# A helical minibinder against CLP11

CLP11 is a protein from the smooth hammerhead, Sphyrna zygaena, and the chain used here may be just one domain of it. The site spanned its N-terminal helix, the long loop that follows, a short strand and a second helix.

Target sequence: MEKLSKNITDVMNTISRKLESLPRPKYRNRPCPDDWTFFNGSCYIFSAMKASWSDSQKYCSIQQAHLLVINTIEEQYFIAMKGKAKEFWFGLHDRDTENKWEWVDGTDYEATTKFWAPGEPNNANSGEDCAHTNGSGRWNDNNCSKDLFFICEQEARSA

Starting binder, three helices in 63 residues: SPEEEEDFRIFKIVFPNREAVLRMLQVLLGQADRIQANPGKFSESDIEFIEENLRAAARFLRQ

Predicted starting complex, target first:
């Protein structure tokens, strides 16, 4: 109890100092397109429109991006924060081989940390399934033809 | 305001406990450090997002 209380005080002081010290930038040398978010070497856009998984992938490709690939715990937490309890398609699917989940960029699914919601993927729908975030930012599977918001990702350009 | 209360309700859905908030806070502070080191790489929207969530984390931890 005492150790926890002291730790909270230190954390609160750190938050306060950071809030007071964050800059008001006047110059831009942005590694991302306008309206895209820069995080940890990548650029992200959360769509304002809904589309099927396939159409979402096409929209990302037009922007020279791809549907989001979640590589790390930090990225998952960031996406969950930014998503504000909305549901978004991202770049994970089992469309090519049932029950074999694949990232759109070829990242090895078995080698990545998974953030499925409890009980997911449920595989209740035979056929094509695609992954989306739920309200908590964790993962559900759904029919790929459903219209949902989506997240595109691209590598940020070098400063 | 009603929007601030809705945003905090959503925050608690995503980060429902102290451990989750503290882990999320590491991500926030890391990004804040990157912004301070090179602010020209970040938009006002990027910075405001960090500030909003830092305030939400502080609010959560005060209760």
């Amino acid at each position: 109890m005492e150790k926890l209380s002291k730790n909270i005080t230190d954390v609160m002081n750190t938050i306060s100092r950071k809030l007071e010290s964050l800059p008001r930038p006047k110059y831009r040398n942005r590694p991302c397109p306008d309206d895209w978010t820069f995080f940890n070497g990548s650029c992200y856009i959360f769509s304002a429109m809904k589309a099927s998984w396939s159409d979402s992938q096409k929209y990302c490709s037009i922007q020279q991006a791809h549907l989001l690939v979640i590589n790390t715990i930090e990225e998952q937490y960031f996406i969950a924060m930014k998503g504000k309890a909305k549901e978004f398609w991202f770049g994970l699917h089992d469309r090519d081989t049932e029950n074999k989940w694949e990232w759109v960029d070829g990242t090895d699914y078995e080698a990545t940390t998974k953030f499925w919601a409890p009980g997911e993927p449920n595989n209740a729908n035979s056929g094509e399934d695609c992954a989306h975030t739920n309200g908590s930012g964790r993962w559900n599977d759904n029919n790929c033809s459903k219209d949902l918001f989506f997240i595109c990702e691209q590598e940020a350009r070098s400063a | 305001s009603p929007e601030e209360e809705e945003d905090f309700r959503i925050f608690k859905i995503v980060f429902p406990n102290r451990e989750a908030v503290l882990r999320m806070l590491q991500v926030l502070l890391g990004q804040a450090d990157r912004i301070q080191a090179n602010p020209g790489k970040f938009s006002e929207s990027d910075i405001e997002f960090i500030e909003e969530n830092l305030r939400a984390a502080a609010r959560f931890l005060r209760q």

All structures were computed, and every outcome came from comparing predicted interface scores, with nothing measured. Each variant carried edits to the incumbent, the best binder up to that point.

## The target's second helix and the interface margins

The first variant combined M to H at position 24 with E to Q at position 52. The methionine had rested on the target's Y77 and M81, and the glutamate had formed a salt bridge with its K84. By the score, the variant was level with the incumbent and was not kept. H24 retained only Y77 and Q52 scarcely reached K84, but the binder's F11 and V14 picked up target M81, perhaps compensating.

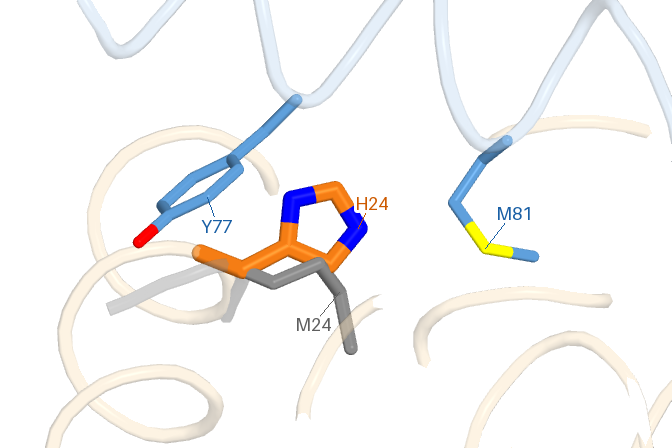
M to H at position 24 beside target Y77 and M81, with the old side chain gray, the new one orange and target residues blue. In every panel, a dashed line is a polar contact in that particular model; some don't hold up in repeat predictions, and the text doesn't count them.

Next came R to Y at position 23, which had lain against target Y77, and F to Y at position 49, which had contacted target F78, M81 and K82. This pair was inferior by the score, and the model could not place the binder reliably. A hydroxyl may have been unwelcome in the largely nonpolar surroundings of position 49, but either edit could have been responsible.

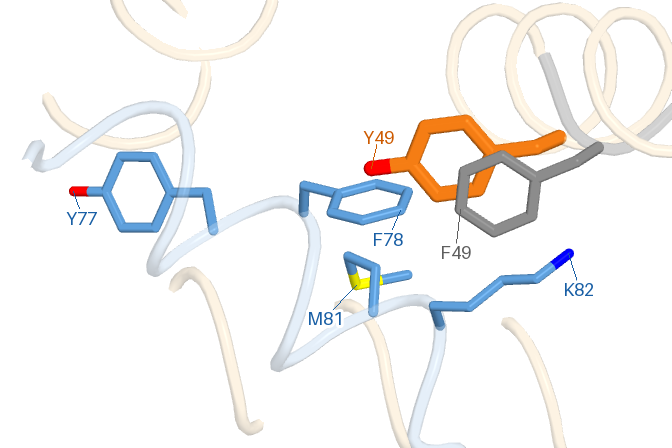
F to Y at position 49, with target Y77, F78, M81 and K82.

L to M at position 61 replaced a leucine that touched target I8. The score was essentially unchanged, and leucine stayed. Methionine met target V11 instead, apparently trading one hydrophobic contact for a comparable one.

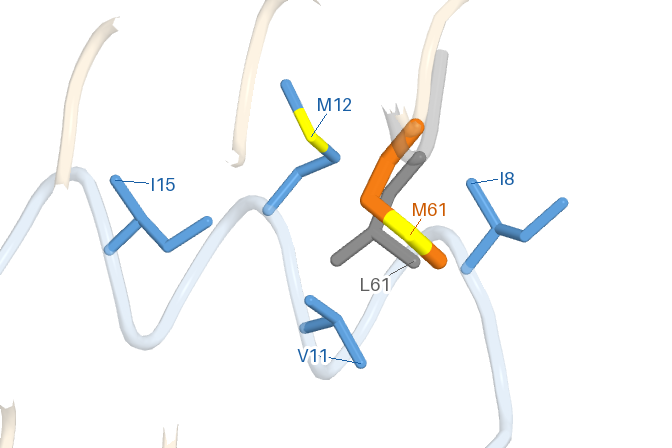
L to M at position 61, with target I8, V11, M12 and I15.

R to V at position 34 removed an arginine that only grazed the target's F39 and N40. The variant proved inferior by the score and had no dependable docking position. Such faint contacts hardly explain that, though valine is a poorer helix former than arginine and may have unsettled the binder's middle helix.

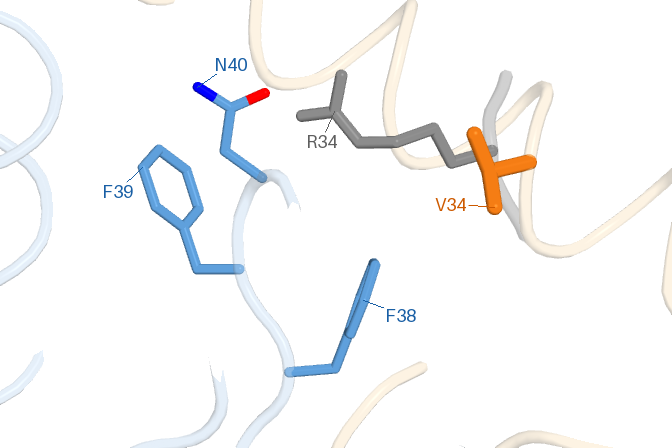
R to V at position 34, near target F38, F39 and N40.

## The binder's first helix and its loop beside target F38

V to L at position 14 was paired with R to L at position 55; the old residues had touched target A80 and L19, respectively. The score put this variant on a par with the incumbent, which stood. L14 shifted to target S136 and L55 still met L19, while the binder's L54 lost target I15. The extra nonpolar surface seemed to bring no net benefit.

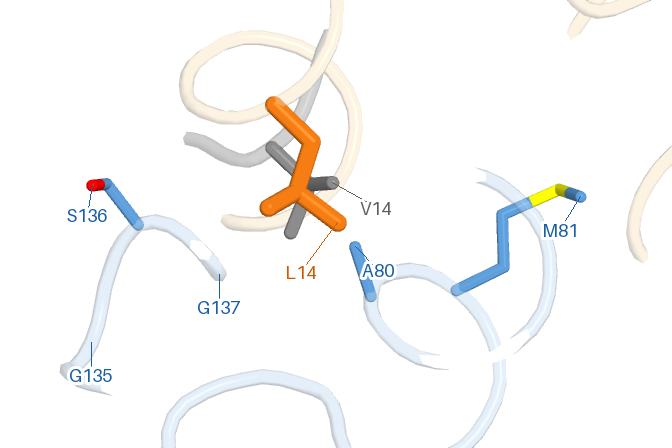
V to L at position 14, with target A80, M81, G135, S136 and G137.

K to R at position 41 altered a loop residue lying on the target's P31 and F38. It made no appreciable difference to the score and was dropped. Arginine kept both contacts, reached target A159 and hydrogen-bonded to the backbone of target R157. Those additions involved the chain's end, where exposure to solvent may have limited their worth.

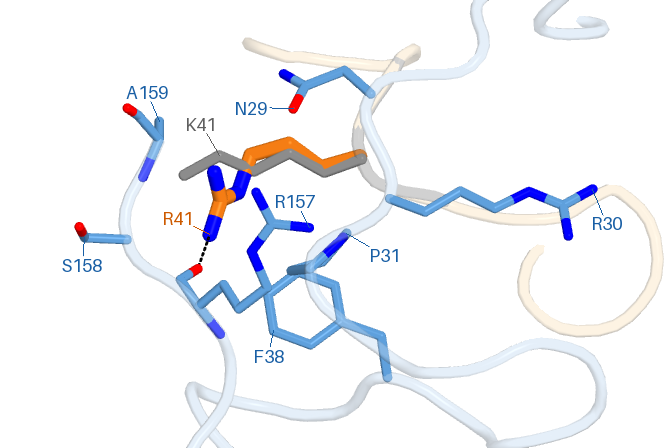
K to R at position 41, with target P31, F38, R157 and A159 among the residues drawn.

Another variant joined V to I at position 14, the contact with target A80, to D to A at position 46, which had been salt-bridged to target R30. It came out inferior by the score, with the binder's placement uncertain. Alanine could not supply that charge pair, a plausible cause, although the isoleucine's part was not tested separately.

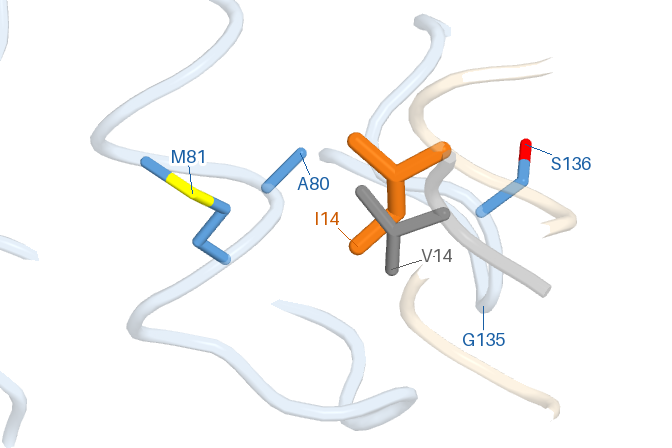
V to I at position 14, with target A80, M81, G135 and S136.

K to R at position 41, over target P31 and F38, returned alongside N to Q at position 53, which had touched target M81. Neither superior nor inferior by the score, the pair was left behind. R41 made the same extra contacts as before and Q53 remained on M81, suggesting that both positions tolerated a conservative swap.

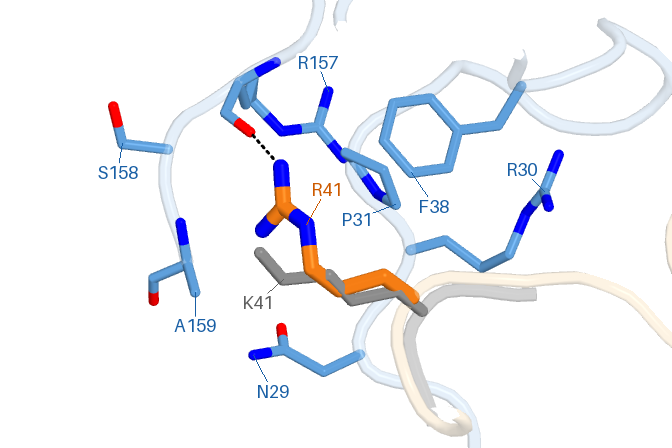
K to R at position 41, shown with target N29, R30, P31, F38 and R157 to A159.

## The binder's C-terminus and middle helix

L to T at position 61 put a small polar residue in place of the leucine on target I8. This variant was far superior by the score and became the incumbent. T61 met target M12, and the binder's L22 gained target L4, N7 and I8, while hydrogen bonds from binder Q31 and Q36 to target F38 and S21 disappeared. Since methionine here had been neutral, the shorter side chain may have let the binder settle differently against the target's N-terminal helix.

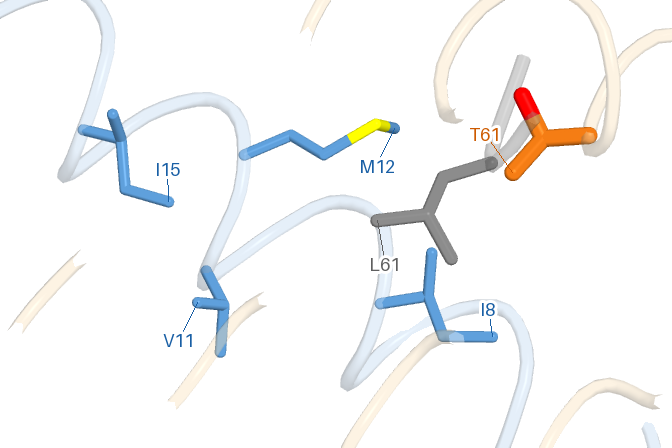
L to T at position 61, against target I8, V11, M12 and I15.

M to H at position 24 was then tried alone, again replacing the contact with target Y77 and M81. The result was far inferior by the score. Histidine once more held only Y77, and binder R23 and L25 lost target Y77 and V11, respectively. A polar ring probably suited this hydrophobic patch poorly. Its earlier neutral showing came with Q52 and L61 present, so the cost evidently depended on context.

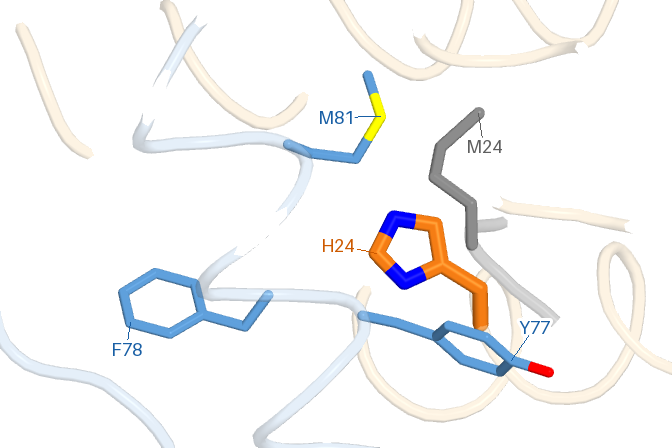
M to H at position 24, with target Y77, F78 and M81.

M to W at position 24, on that same patch, came with I to W at position 35, which had touched target L22. The score marked this variant as inferior. W24 added target F78 and W35 added target L19, but binder L25 lost target I15 and binder L28 lost target M81. One or both bulky rings may have pushed the middle helix out of its seat.

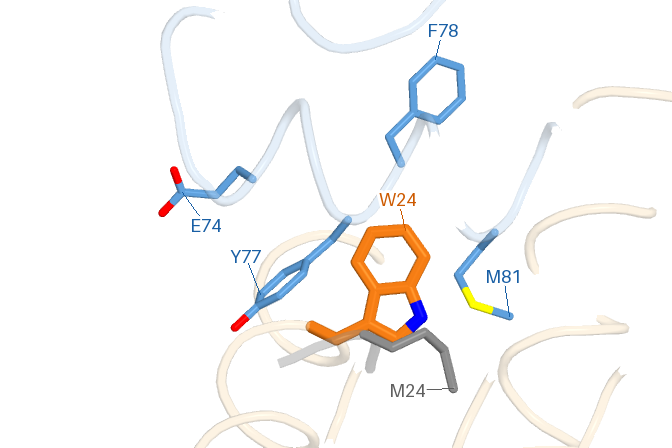
M to W at position 24, with target E74, Y77, F78 and M81.

R to W at position 23 was combined with E to P at position 44. In the incumbent, the arginine lay on target I73 and Y77, and the glutamate formed a salt bridge with target R24. Superior by the score, this variant took over as incumbent, carrying both edits and T61. W23 covered the same two residues, while P44 only brushed target P25. The binder's F42 gained a backbone hydrogen bond with target Y27, which binder S43 also contacted. Tryptophan may have suited its nonpolar partners, or proline may have steadied the start of the third helix; the credit could not be divided.

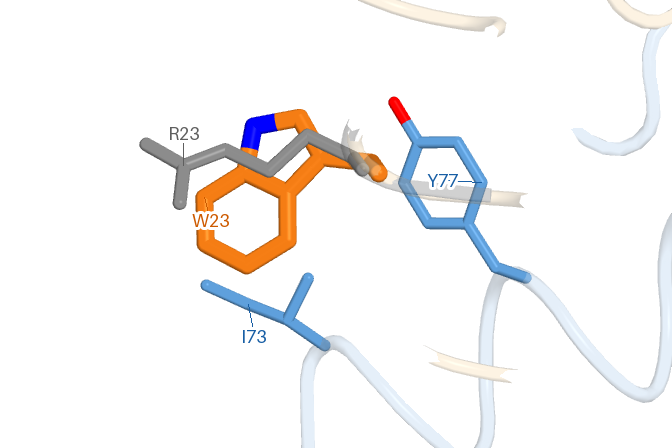
R to W at position 23, beside target I73 and Y77.

## Along the target's N-terminal helix

R to E at position 18 accompanied Q to M at position 31. The arginine had hydrogen-bonded to target S5 and touched I8, and the glutamine had rested on target F39. The score barely moved, so the incumbent remained. E18 lay against target L4 and I8 without the hydrogen bond, and M31 kept F39. Binder D7 gained a salt bridge with target K84 while W23 lost both its partners, so gains and losses may have cancelled.

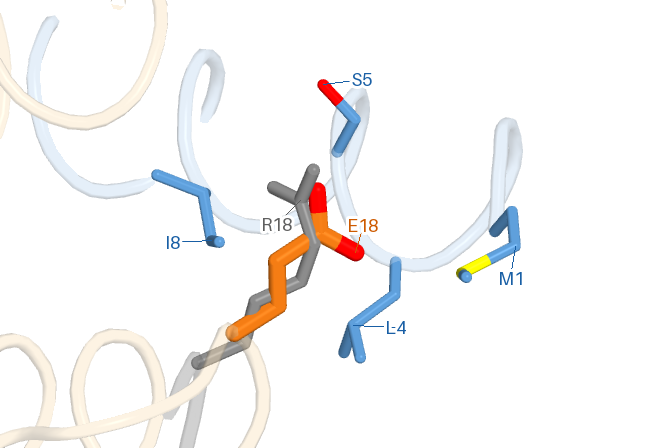
R to E at position 18, with target M1, L4, S5 and I8.

L to I at position 25 was made together with A to Y at position 32. The leucine had nestled among target I8, V11, M12 and I15, and the alanine had faced target K18. By the score, the variant was far inferior. I25 retained only I8. Y32 hydrogen-bonded to the backbone of K18 and reached target L19 and L22, but binder D33 lost its salt bridge to K18. Isoleucine's branching near the backbone, tyrosine's bulk, or both probably spoiled the fit between the helices.

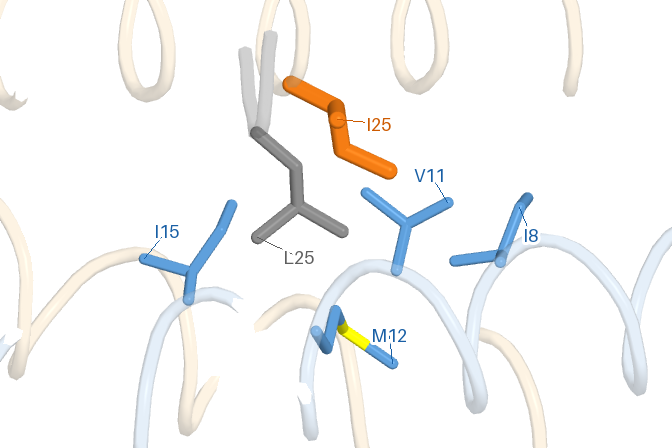
L to I at position 25, among target I8, V11, M12 and I15.

## The target's loops and the tip of its first helix

I to T at position 10 changed the residue resting on target K84 and A85. The variant was inferior by the score. Threonine kept both contacts, though with less nonpolar surface to offer. Backbone hydrogen bonds from binder G40 and F42 to target N29 and Y27 also vanished, a distant effect that the local contacts did not explain.

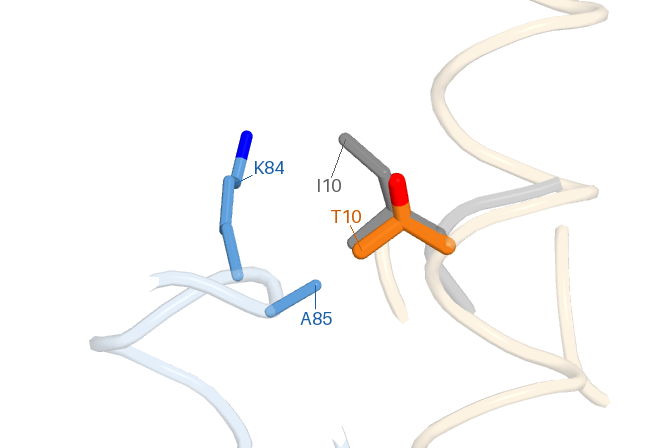
I to T at position 10, next to target K84 and A85.

F to Y at position 42 added a hydroxyl to a residue that leaned on target F38 and shared a backbone hydrogen bond with target Y27. That left the design far inferior by the score. Tyrosine still touched F38, but the hydrogen bond was gone. The hydroxyl may have lacked room or a partner and so displaced the loop.

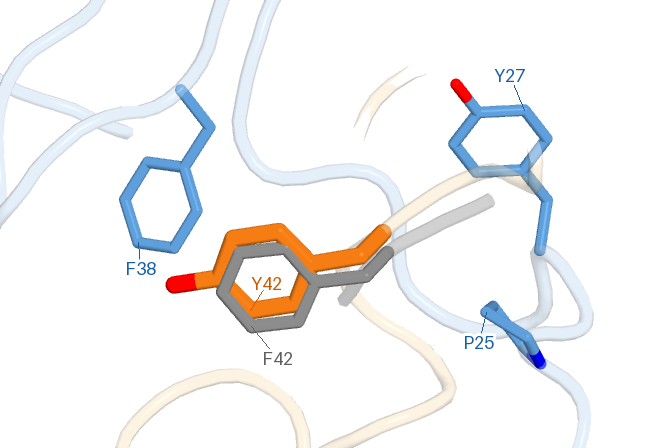
F to Y at position 42, with target P25, Y27 and F38.

I to D at position 10, the contact with target K84 and A85, was coupled with L to V at position 28, which had touched target M81. Against the incumbent, this was inferior by the score. D10 kept only A85 and formed no salt bridge with K84, V28 moved to target I15, and binder G40 lost its backbone hydrogen bonds to target R28 and N29. As with threonine, polarity at position 10 may have hurt, though the shorter valine could also have contributed.

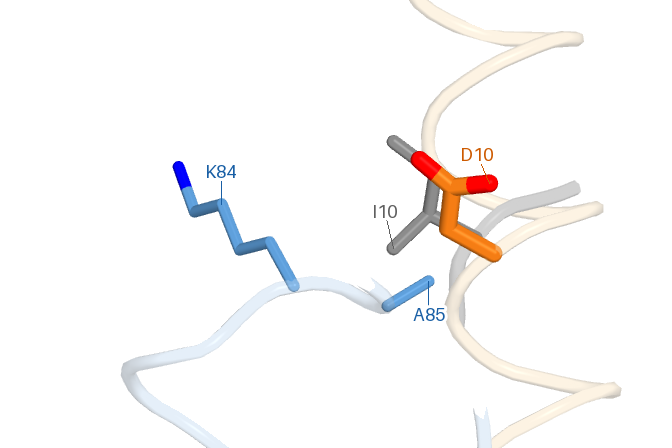
I to D at position 10, next to target K84 and A85.

A to K at position 20 went with L to V at position 22. The alanine had hardly reached target Y77, and the leucine had contacted target N7 and I8. The variant tied with the incumbent by the score and was not adopted. K20 sat near the like charge of target R138, V22 kept only I8, and binder F42 lost its bond to Y27. Restored hydrogen bonds from binder Q31 and Q36 to target F38 and S21 may have offset this.

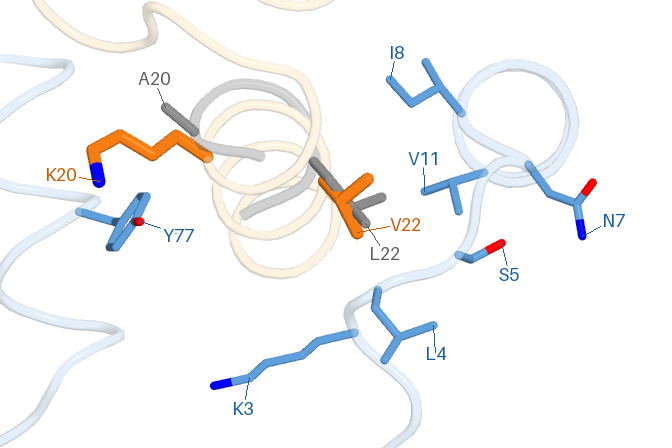
L to V at position 22 and A to K at position 20, with target L4, N7, I8 and Y77 among the residues drawn.

## What CLP11 wanted from a binder

The best design carried three edits: L to T at position 61, R to W at position 23 and E to P at position 44. It was far superior to the start by the score, and its interface was confidently predicted.

Final binder: SPEEEEDFRIFKIVFPNREAVLWMLQVLLGQADRIQANPGKFSPSDIEFIEENLRAAARFTRQ

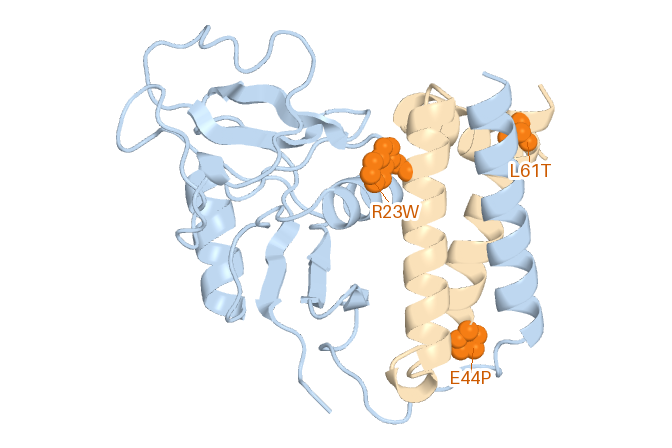
The final complex, with the target pale blue, the binder pale orange and the side chains that differ from the start as orange spheres.

The predictions favored a hydrophobic middle helix bridging the target's two helices. Binder L25 lay on target I8, V11, M12 and I15, while M24, V27 and L28, joined by F49 from the third helix, gathered around target M81. At the margins, they favored a small A32 and an acidic D33 by target K18, nonpolar isoleucine at position 10, and phenylalanine at position 42, in a loop whose backbone bonded to target Y27, R28 and N29.

The clearest single gain came from threonine at position 61, which made no listed contact in the final complex and may have served mainly by making room. W23 and P44 were supported only as a pair.

The single edits to avoid were histidine at position 24 in the T61 background, tyrosine at 42, threonine at 10 and valine at 34. Added bulk along the middle helix also warranted caution, though the evidence came from paired edits. Extra contacts alone did not raise the score, and the predictions generally favored keeping both helical patches and the loop seated together.